The binder covered a largely helical surface of a BZIP domain-containing protein from Mucorineae, where hydrophobic patches lay among charged side chains. All structures, and all judgments of whether a change strengthened, weakened or preserved binding, were computed rather than measured.

Target sequence: MSDLNEILSLLNKGQGTAPSRSIQSNRGAASSSSSSNSTASSPSSSILEGLNLSSINPDLIQQVRQEYLTKKTNEESLRNATSLTPEVLIAIANMAKTTELISVMKKCKQRQDKKEQELYSHRESIKRRYKKQKENLMAKELIGVKIGADEIKSIDRELDRELHAMDLQVLKEMDKEVKHLQQEFVQLNVPLFKVSNDPNDIKLQQKVLHILQDI

Starting minibinder, 92 residues: SDDVDIDKYTEDYPPSLYEAKALLVVLQQKEDLTLKQKMKVGKALFNRVLFGYIYLRAIIVDAFTKWAKRNNASKEELEEIYKFLEELEKER

Backbone model:
Amino acid sequence: MSDLNEILSLLNKGQGTAPSRSIQSNRGAASSSSSSNSTASSPSSSILEGLNLSSINPDLIQQVRQEYLTKKTNEESLRNATSLTPEVLIAIANMAKTTELISVMKKCKQRQDKKEQELYSHRESIKRRYKKQKENLMAKELIGVKIGADEIKSIDRELDRELHAMDLQVLKEMDKEVKHLQQEFVQLNVPLFKVSNDPNDIKLQQKVLHILQDI
Amino acid sequence: SDDVDIDKYTEDYPPSLYEAKALLVVLQQKEDLTLKQKMKVGKALFNRVLFGYIYLRAIIVDAFTKWAKRNNASKEELEEIYKFLEELEKER
Repeated sequence: MSDLNEILSLLNKGQGTAPSRSIQSNRGAASSSSSSNSTASSPSSSILEGLNLSSINPDLIQQVRQEYLTKKTNEESLRNATSLTPEVLIAIANMAKTTELISVMKKCKQRQDKKEQELYSHRESIKRRYKKQKENLMAKELIGVKIGADEIKSIDRELDRELHAMDLQVLKEMDKEVKHLQQEFVQLNVPLFKVSNDPNDIKLQQKVLHILQDI
Repeated sequence: SDDVDIDKYTEDYPPSLYEAKALLVVLQQKEDLTLKQKMKVGKALFNRVLFGYIYLRAIIVDAFTKWAKRNNASKEELEEIYKFLEELEKER
């Protein structure tokens, strides 16, 4: 938590002194492509912020085009990301501020929590049902009704079997919750998220969710 | 179940569903686990999901309660179990 928050804070605070890729792209494109004459020799008076496309400075049009292409390339790189790089972290932090990402994450967690509470309550009701069966047998023994030597053991075996079967089903239900969150995050274009059961994908997604929960 | 390699699983290696089912059997039914081995199994199961979850905690608590009763766990072992459960939730 604290180390990751510090890293994100340093990245944001240091952006004014660190070489910004957007600023570097703009300077690089304008300087390189203009071959020294673009800004000073452009007939700025004839353009006059005029919105006539035929009179707009060709260097400005090319600069805007290069900025658009660089942005598209960065977006494609984020979609194809396979690791938790600083660029991915910055993108995720920006999505947390500008999209419904945090709200969606909280809804997915609430959905899982509600499902788990229902399943846990059912598990406890199973335990209570078998506890009552054992109490009824013990009450019969106290009033002189003979109970079989293995009747208590049979109840315990039945309980263990039923709890084990339910616990196996819960693992499947939790996989559905994982898939549901992955699907929601894919809809938001969150880097590193796809519908997957691959351990490496899950581990990266866990790290991202941990970061998001600290925000 | 005796063939399950408990040491294969770490907090950085989440089990598949098939492996998780086997680990659940080991957690709930294998009688000769040491406390440390049981903790490794519980941690591996906990690493499977994207969020920590209440039901898995309940399964783990039940398994450790049975272990503690069967082995007449000491106060020190009970404290170790409580510490383990707290640390699981913090790592998520």

In this starting design, the first lead, helix 1 lay against target H164, D167, L168 and L171. A binder loop set L50 and F51 into a patch that included target M105, V178, L181 and L209, while helix 3 placed Y55 among target L119, Y120, R123 and D167.

## Design 1: E11I, K21L, Y55Q

The predicted effect of E11I, K21L and Y55Q on binding was neutral, and the starting design remained the current lead. Binder Q55 still rested against target L119, Y120 and V170 but lost tyrosine's hydrogen bond to D167. On helix 1, L21 touched target L171 and removed a positive charge near K172, so a gain may have offset a loss. Binder position 11 made no stable contact either way.

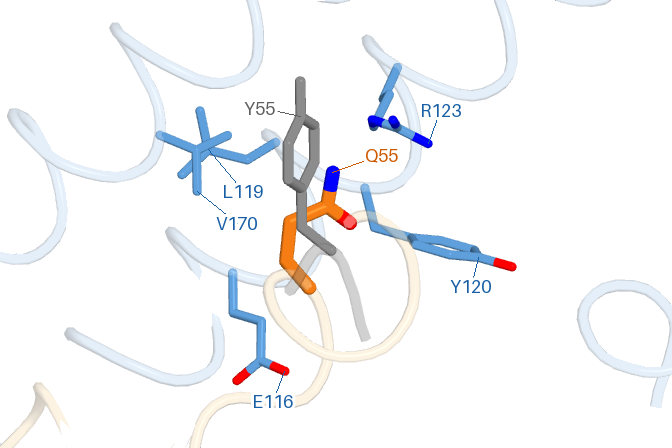
Y55Q near target E116, Y120 and R123, with the old binder overlaid on the new pose (old side chain gray, new orange, target residues blue). The close-ups each come from a single predicted structure, whose polar contacts are dashed; a bond that most other predictions lack is treated as absent in the text.

## Design 2: D12I, G52Y, D62W

Predicted binding after D12I, G52Y and D62W was greatly reduced, and the changes were dropped. The variant could not be placed reliably, leaving only the old contacts as clues. Binder D12 had formed a salt bridge with target K203, and D62 with target R123 and K127. Loop residue G52 had grazed target Q112 and E116. A tyrosine there may have crowded or distorted the loop, but no change was tested separately.

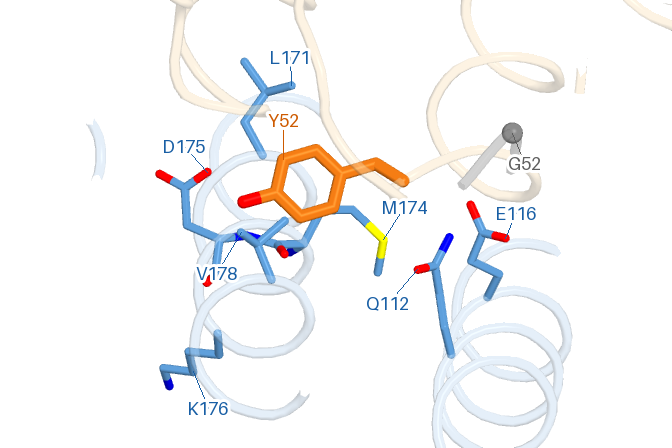
G52Y laid onto the earlier design's pose, near target Q112, E116 and M174.

## Design 3: L17F, R92E

Taken as a whole, the L17F and R92E variant was expected to bind about as tightly as the current lead, which stayed. Binder F17 kept leucine's contact with target L171 and also reached K172 and D175. The binder's last residue merely brushed target K109 instead of Q213. Broader contact brought no evident benefit.

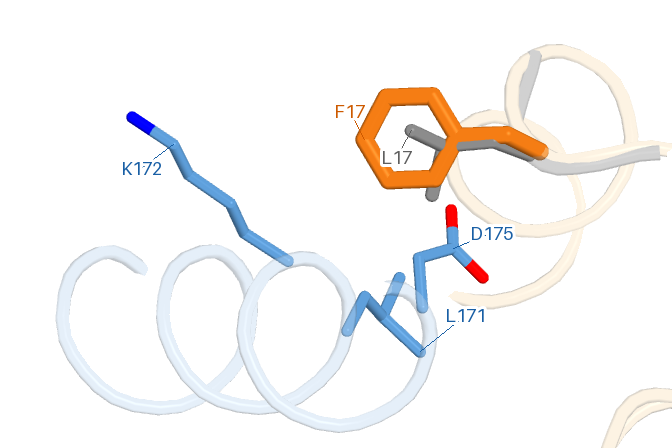
L17F beside target L171, K172 and D175, with the old binder overlaid on the new pose.

## Design 4: L17H, K21M, R92Y

With L17H, K21M and R92Y on the binder, modelled affinity roughly matched the current lead, and none was kept. Binder H17 traded target L171 for contact with K172 and a hydrogen bond to D175, while M21 stayed against target L168. Binder Y92 reached target Q206, but N47 and L50 lost their hold on that same residue, so the exchanges may have cancelled.

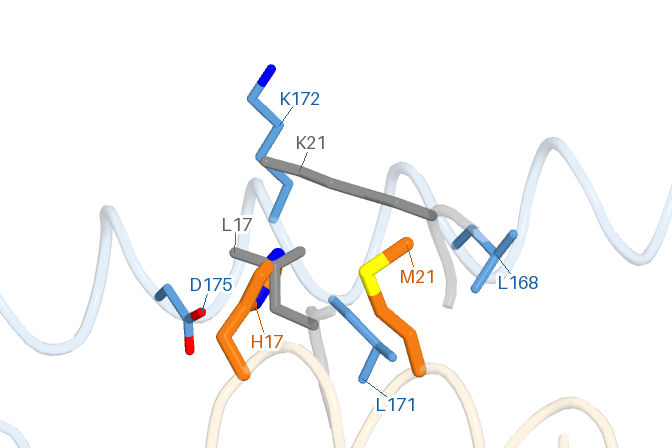
L17H and K21M beside target L168, L171, K172 and D175.

## Design 5: E11L, I59V, D62A

The computed effect of E11L, I59V and D62A was neutral, leaving the current lead in place. Binder position 11 stayed unengaged, and V59 touched target D167 as isoleucine had. D62A removed the salt bridges to target R123 and K127, and binder K66 lost its bridge to target D160. These pairs probably contributed little, as often happens when water competes for charged groups.

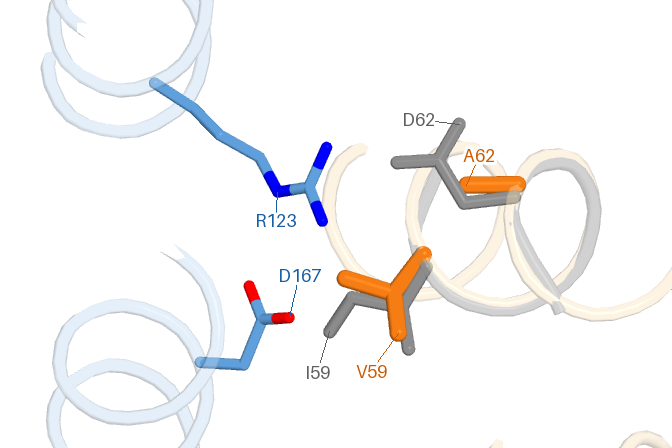
I59V and D62A near target R123 and D167, with the old binder overlaid on the new pose.

## Design 6: D12W, R57H

Binding after D12W and R57H was predicted to improve, and this design became the current lead. Binder W12 lay against target K203 in place of a salt bridge. On helix 3, H57 grazed target S2 and L4, where arginine had made no stable contact. Binder Y55 gained a hydrogen bond to target R123 and Y82 met target I7, while the salt bridges of binder D62 and K66 disappeared. The contacts did not reveal which change helped.

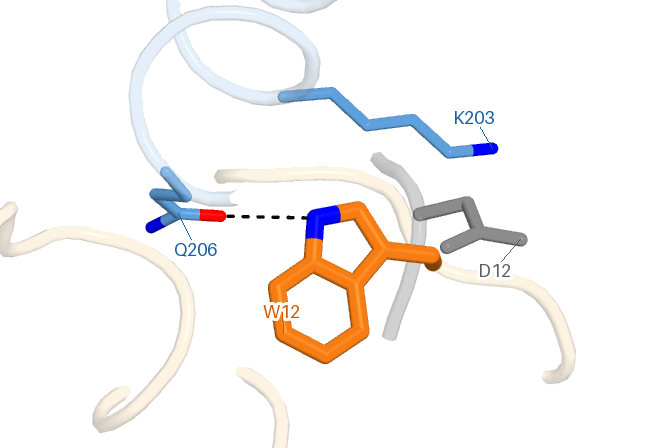
D12W near target K203 and Q206, with the old binder overlaid on the new pose.

## Design 7: Y53S

Taken alone, Y53S was expected to make the binder hold the target far more tightly, and it was carried into the current lead. In the preceding lead, this loop tyrosine had only skimmed target E116, whereas serine formed a hydrogen bond to it. The short side chain probably brought a hydroxyl to the carboxylate without a bulky ring to accommodate. Nearby, binder V49 gained contact with target V178, and farther away Y13 replaced W12 against target K203.

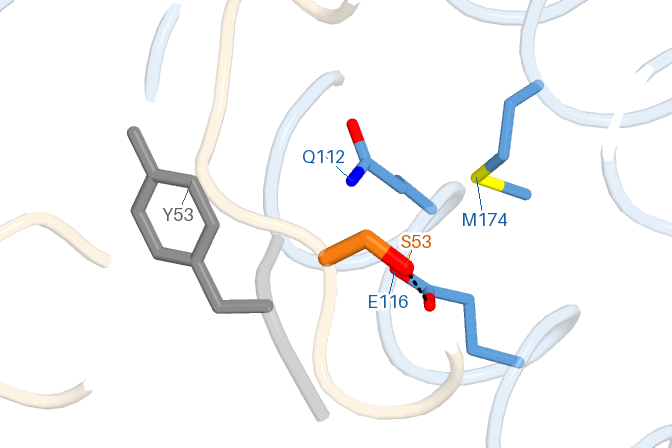
Y53S beside target Q112, E116 and M174.

## Design 8: L50M, Y55F, E86N

With L50M, Y55F and E86N, predicted affinity decreased relative to the current lead, so they were set aside. Binder M50 occupied much the same patch as leucine, exchanging target I202 for Q182. Binder F55, lacking a hydroxyl, lost hydrogen bonds to target R123 and D167, and N86 lost one to the backbone of target S22. These losses may have added up, although design 1 had given up the D167 bond without a net penalty.

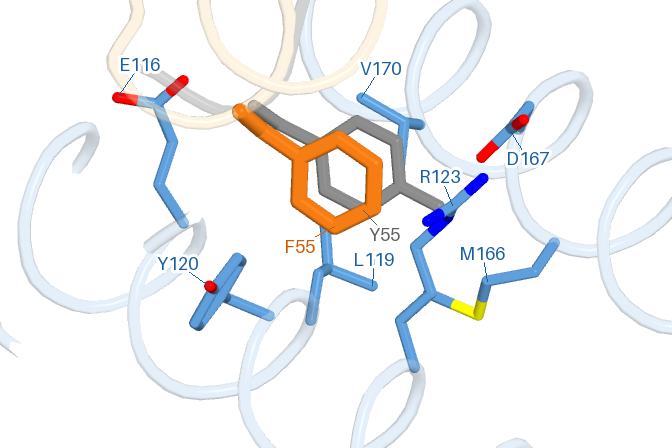
Y55F among target L119, Y120, R123, D167 and V170.

## Design 9: V25E, T65K, Y82K

The modelled effect of V25E, T65K and Y82K on binding was neutral, and the current lead stood. Binder position 25 still only grazed target H164. Binder K65 lost threonine's contact with target E6, K82 gave up tyrosine's packing against target L4, I7, L8 and L11, and the pose shifted. This tolerance suggested that the target's N-terminal helix was a secondary support.

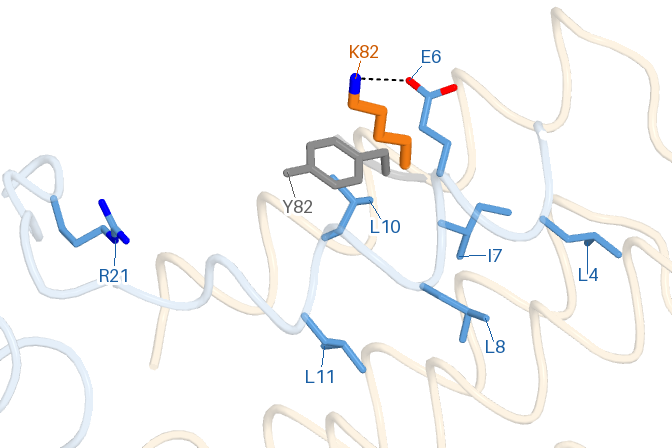
Y82K near target L4, I7, L8 and L11.

## Design 10: W12D, K21W, I59V

Computed binding after W12D, K21W and I59V improved, and all three entered the current lead. Binder K21 had touched target L168 while sitting near the like charge of K172. Tryptophan spread across target H164, D167, L168 and L171 and hydrogen-bonded to the H164 backbone. The restored D12 regained its salt bridge to target K203, where W12 had lost contact, and V59 kept target R123 but left D167.

Leucine and methionine at binder position 21 had also removed the charge, in designs with no net gain. The broad ring was therefore a plausible contributor, though it was never tested alone.

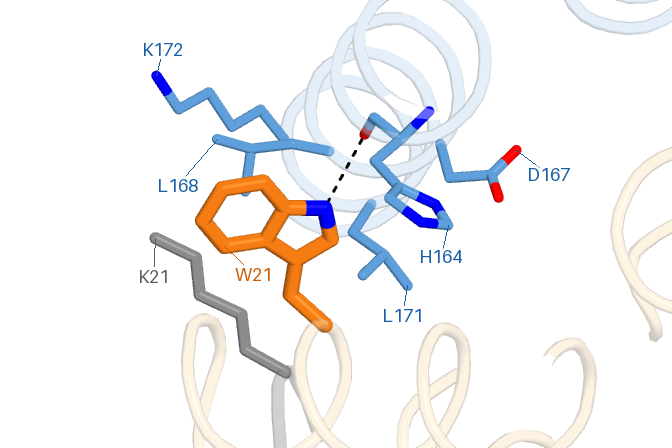
K21W beside target H164, D167, L168, L171 and K172.

## Design 11: D12E, K75L

The D12E and K75L variant was expected to bind about as tightly as the current lead and was not adopted. Binder E12 lost the salt bridge to target K203, but its neighbor E11 took it over. On helix 4, L75 remained at the fringe of target L11, as lysine had, and also brushed Q15.

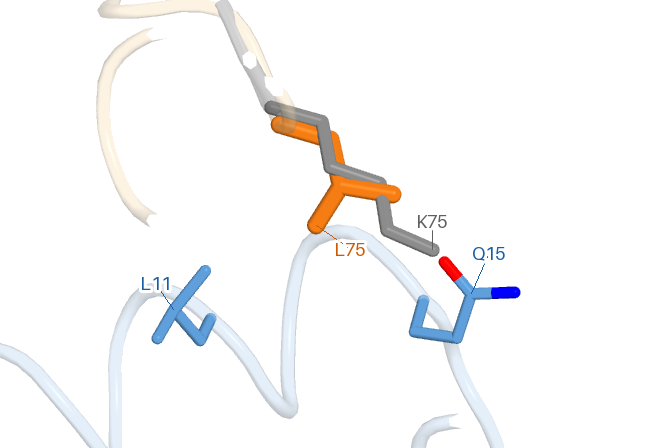
K75L near target L11 and Q15.

## Design 12: L17D, Q29T, T65Y

With L17D, Q29T and T65Y, modelled affinity fell below that of the current lead, which was retained. Binder L17 had nestled against target L168, L171 and K172. Aspartate gave up this packing and put a negative charge near target D175, a likely cost that phenylalanine and histidine had avoided. However, binder T29 also lost hydrogen bonds to target D160 and H164, and Y65 lost contact with target E6, so the penalty may have been shared.

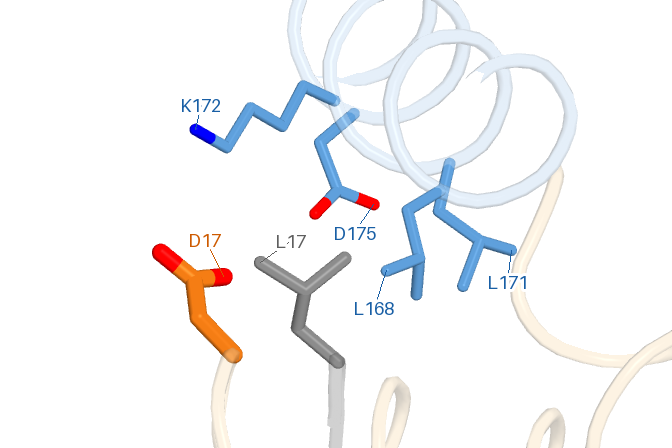
L17D near target L168, L171, K172 and D175.

## Design 13: Y55K

The predicted effect of Y55K on binding was strongly detrimental, so tyrosine stayed. Lysine preserved the backbone hydrogen bond to target E116 and much of the packing, but lost the hydrogen bonds to target R123 and D167 and brought a positive charge close to R123. Because uncharged glutamine had been tolerated in design 1, albeit alongside other changes, repulsion probably explained more than loss of the ring alone.

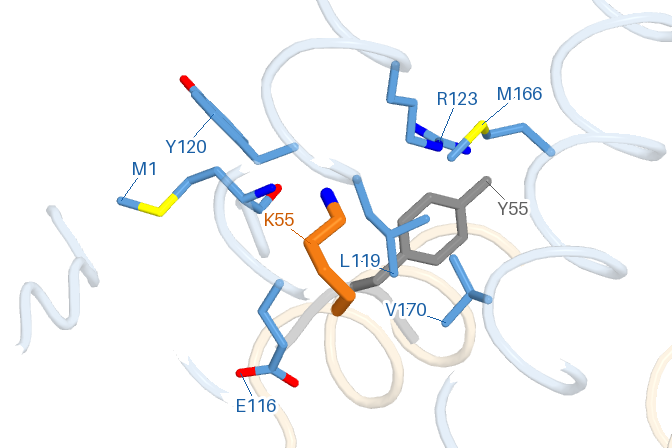
Y55K among target E116, L119, Y120, R123 and V170.

## Design 14: D12E

Predicted binding after D12E was essentially unchanged, and the current lead kept aspartate. As in design 11, the longer side chain only grazed target P199 while binder E11 paired with target K203. Either acidic loop position apparently could serve that lysine.

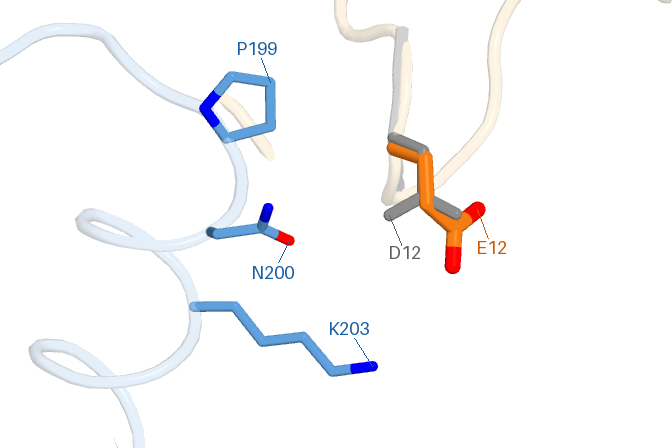
D12E near target P199, N200 and K203.

## Design 15: A20G, E79D, I81L

Taken together, A20G, E79D and I81L were expected to weaken binding relative to the current lead, and they were discarded. Binder G20 lost alanine's contact with target L171, and W21 lost its hydrogen bond to target H164. On helix 4, D79 and L81 loosened the contacts with target L11 and I7, respectively. Glycine may also have destabilized helix 1, but its share could not be separated.

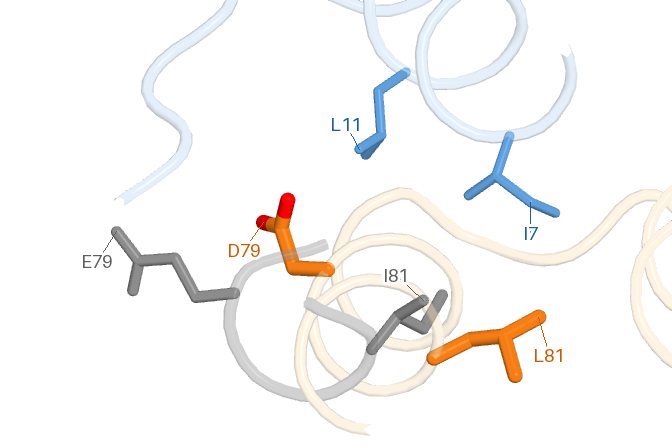
E79D and I81L near target I7 and L11.

## The final design

Design 10 was the best overall, with a confidently modelled interface and far better predicted binding than the start. It carried K21W, Y53S, R57H and I59V, with position 12 back at aspartate.

Final sequence: SDDVDIDKYTEDYPPSLYEAWALLVVLQQKEDLTLKQKMKVGKALFNRVLFGSIYLHAVIVDAFTKWAKRNNASKEELEEIYKFLEELEKER

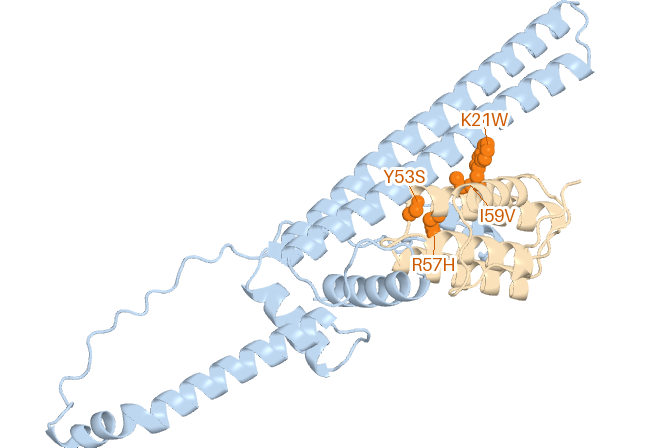
The whole final complex, with the target pale blue, the binder pale orange and side chains that differ from the start as orange spheres.

## What this target wants

The predictions favored a binder loop with hydrophobic L50 and F51 against the patch around target L181 and L209, followed by a small hydrogen-bonding serine at position 53 for target E116. They favored tyrosine at binder position 55, where it both packed and bonded to target R123 and D167. Positions 53 and 55 had the clearest evidence, from single changes, whereas the case for F51 rested on contacts alone.

On helix 1, the favored design covered target H164, L168 and L171 with L17, A20 and W21, and added hydrogen bonds from Q28 and Q29. Binder positions 12, 62 and 82 appeared more forgiving. The predictions argued most clearly against lysine at position 55 and, from combined changes only, against a negative charge at 17, bulk at 52 and glycine at 20.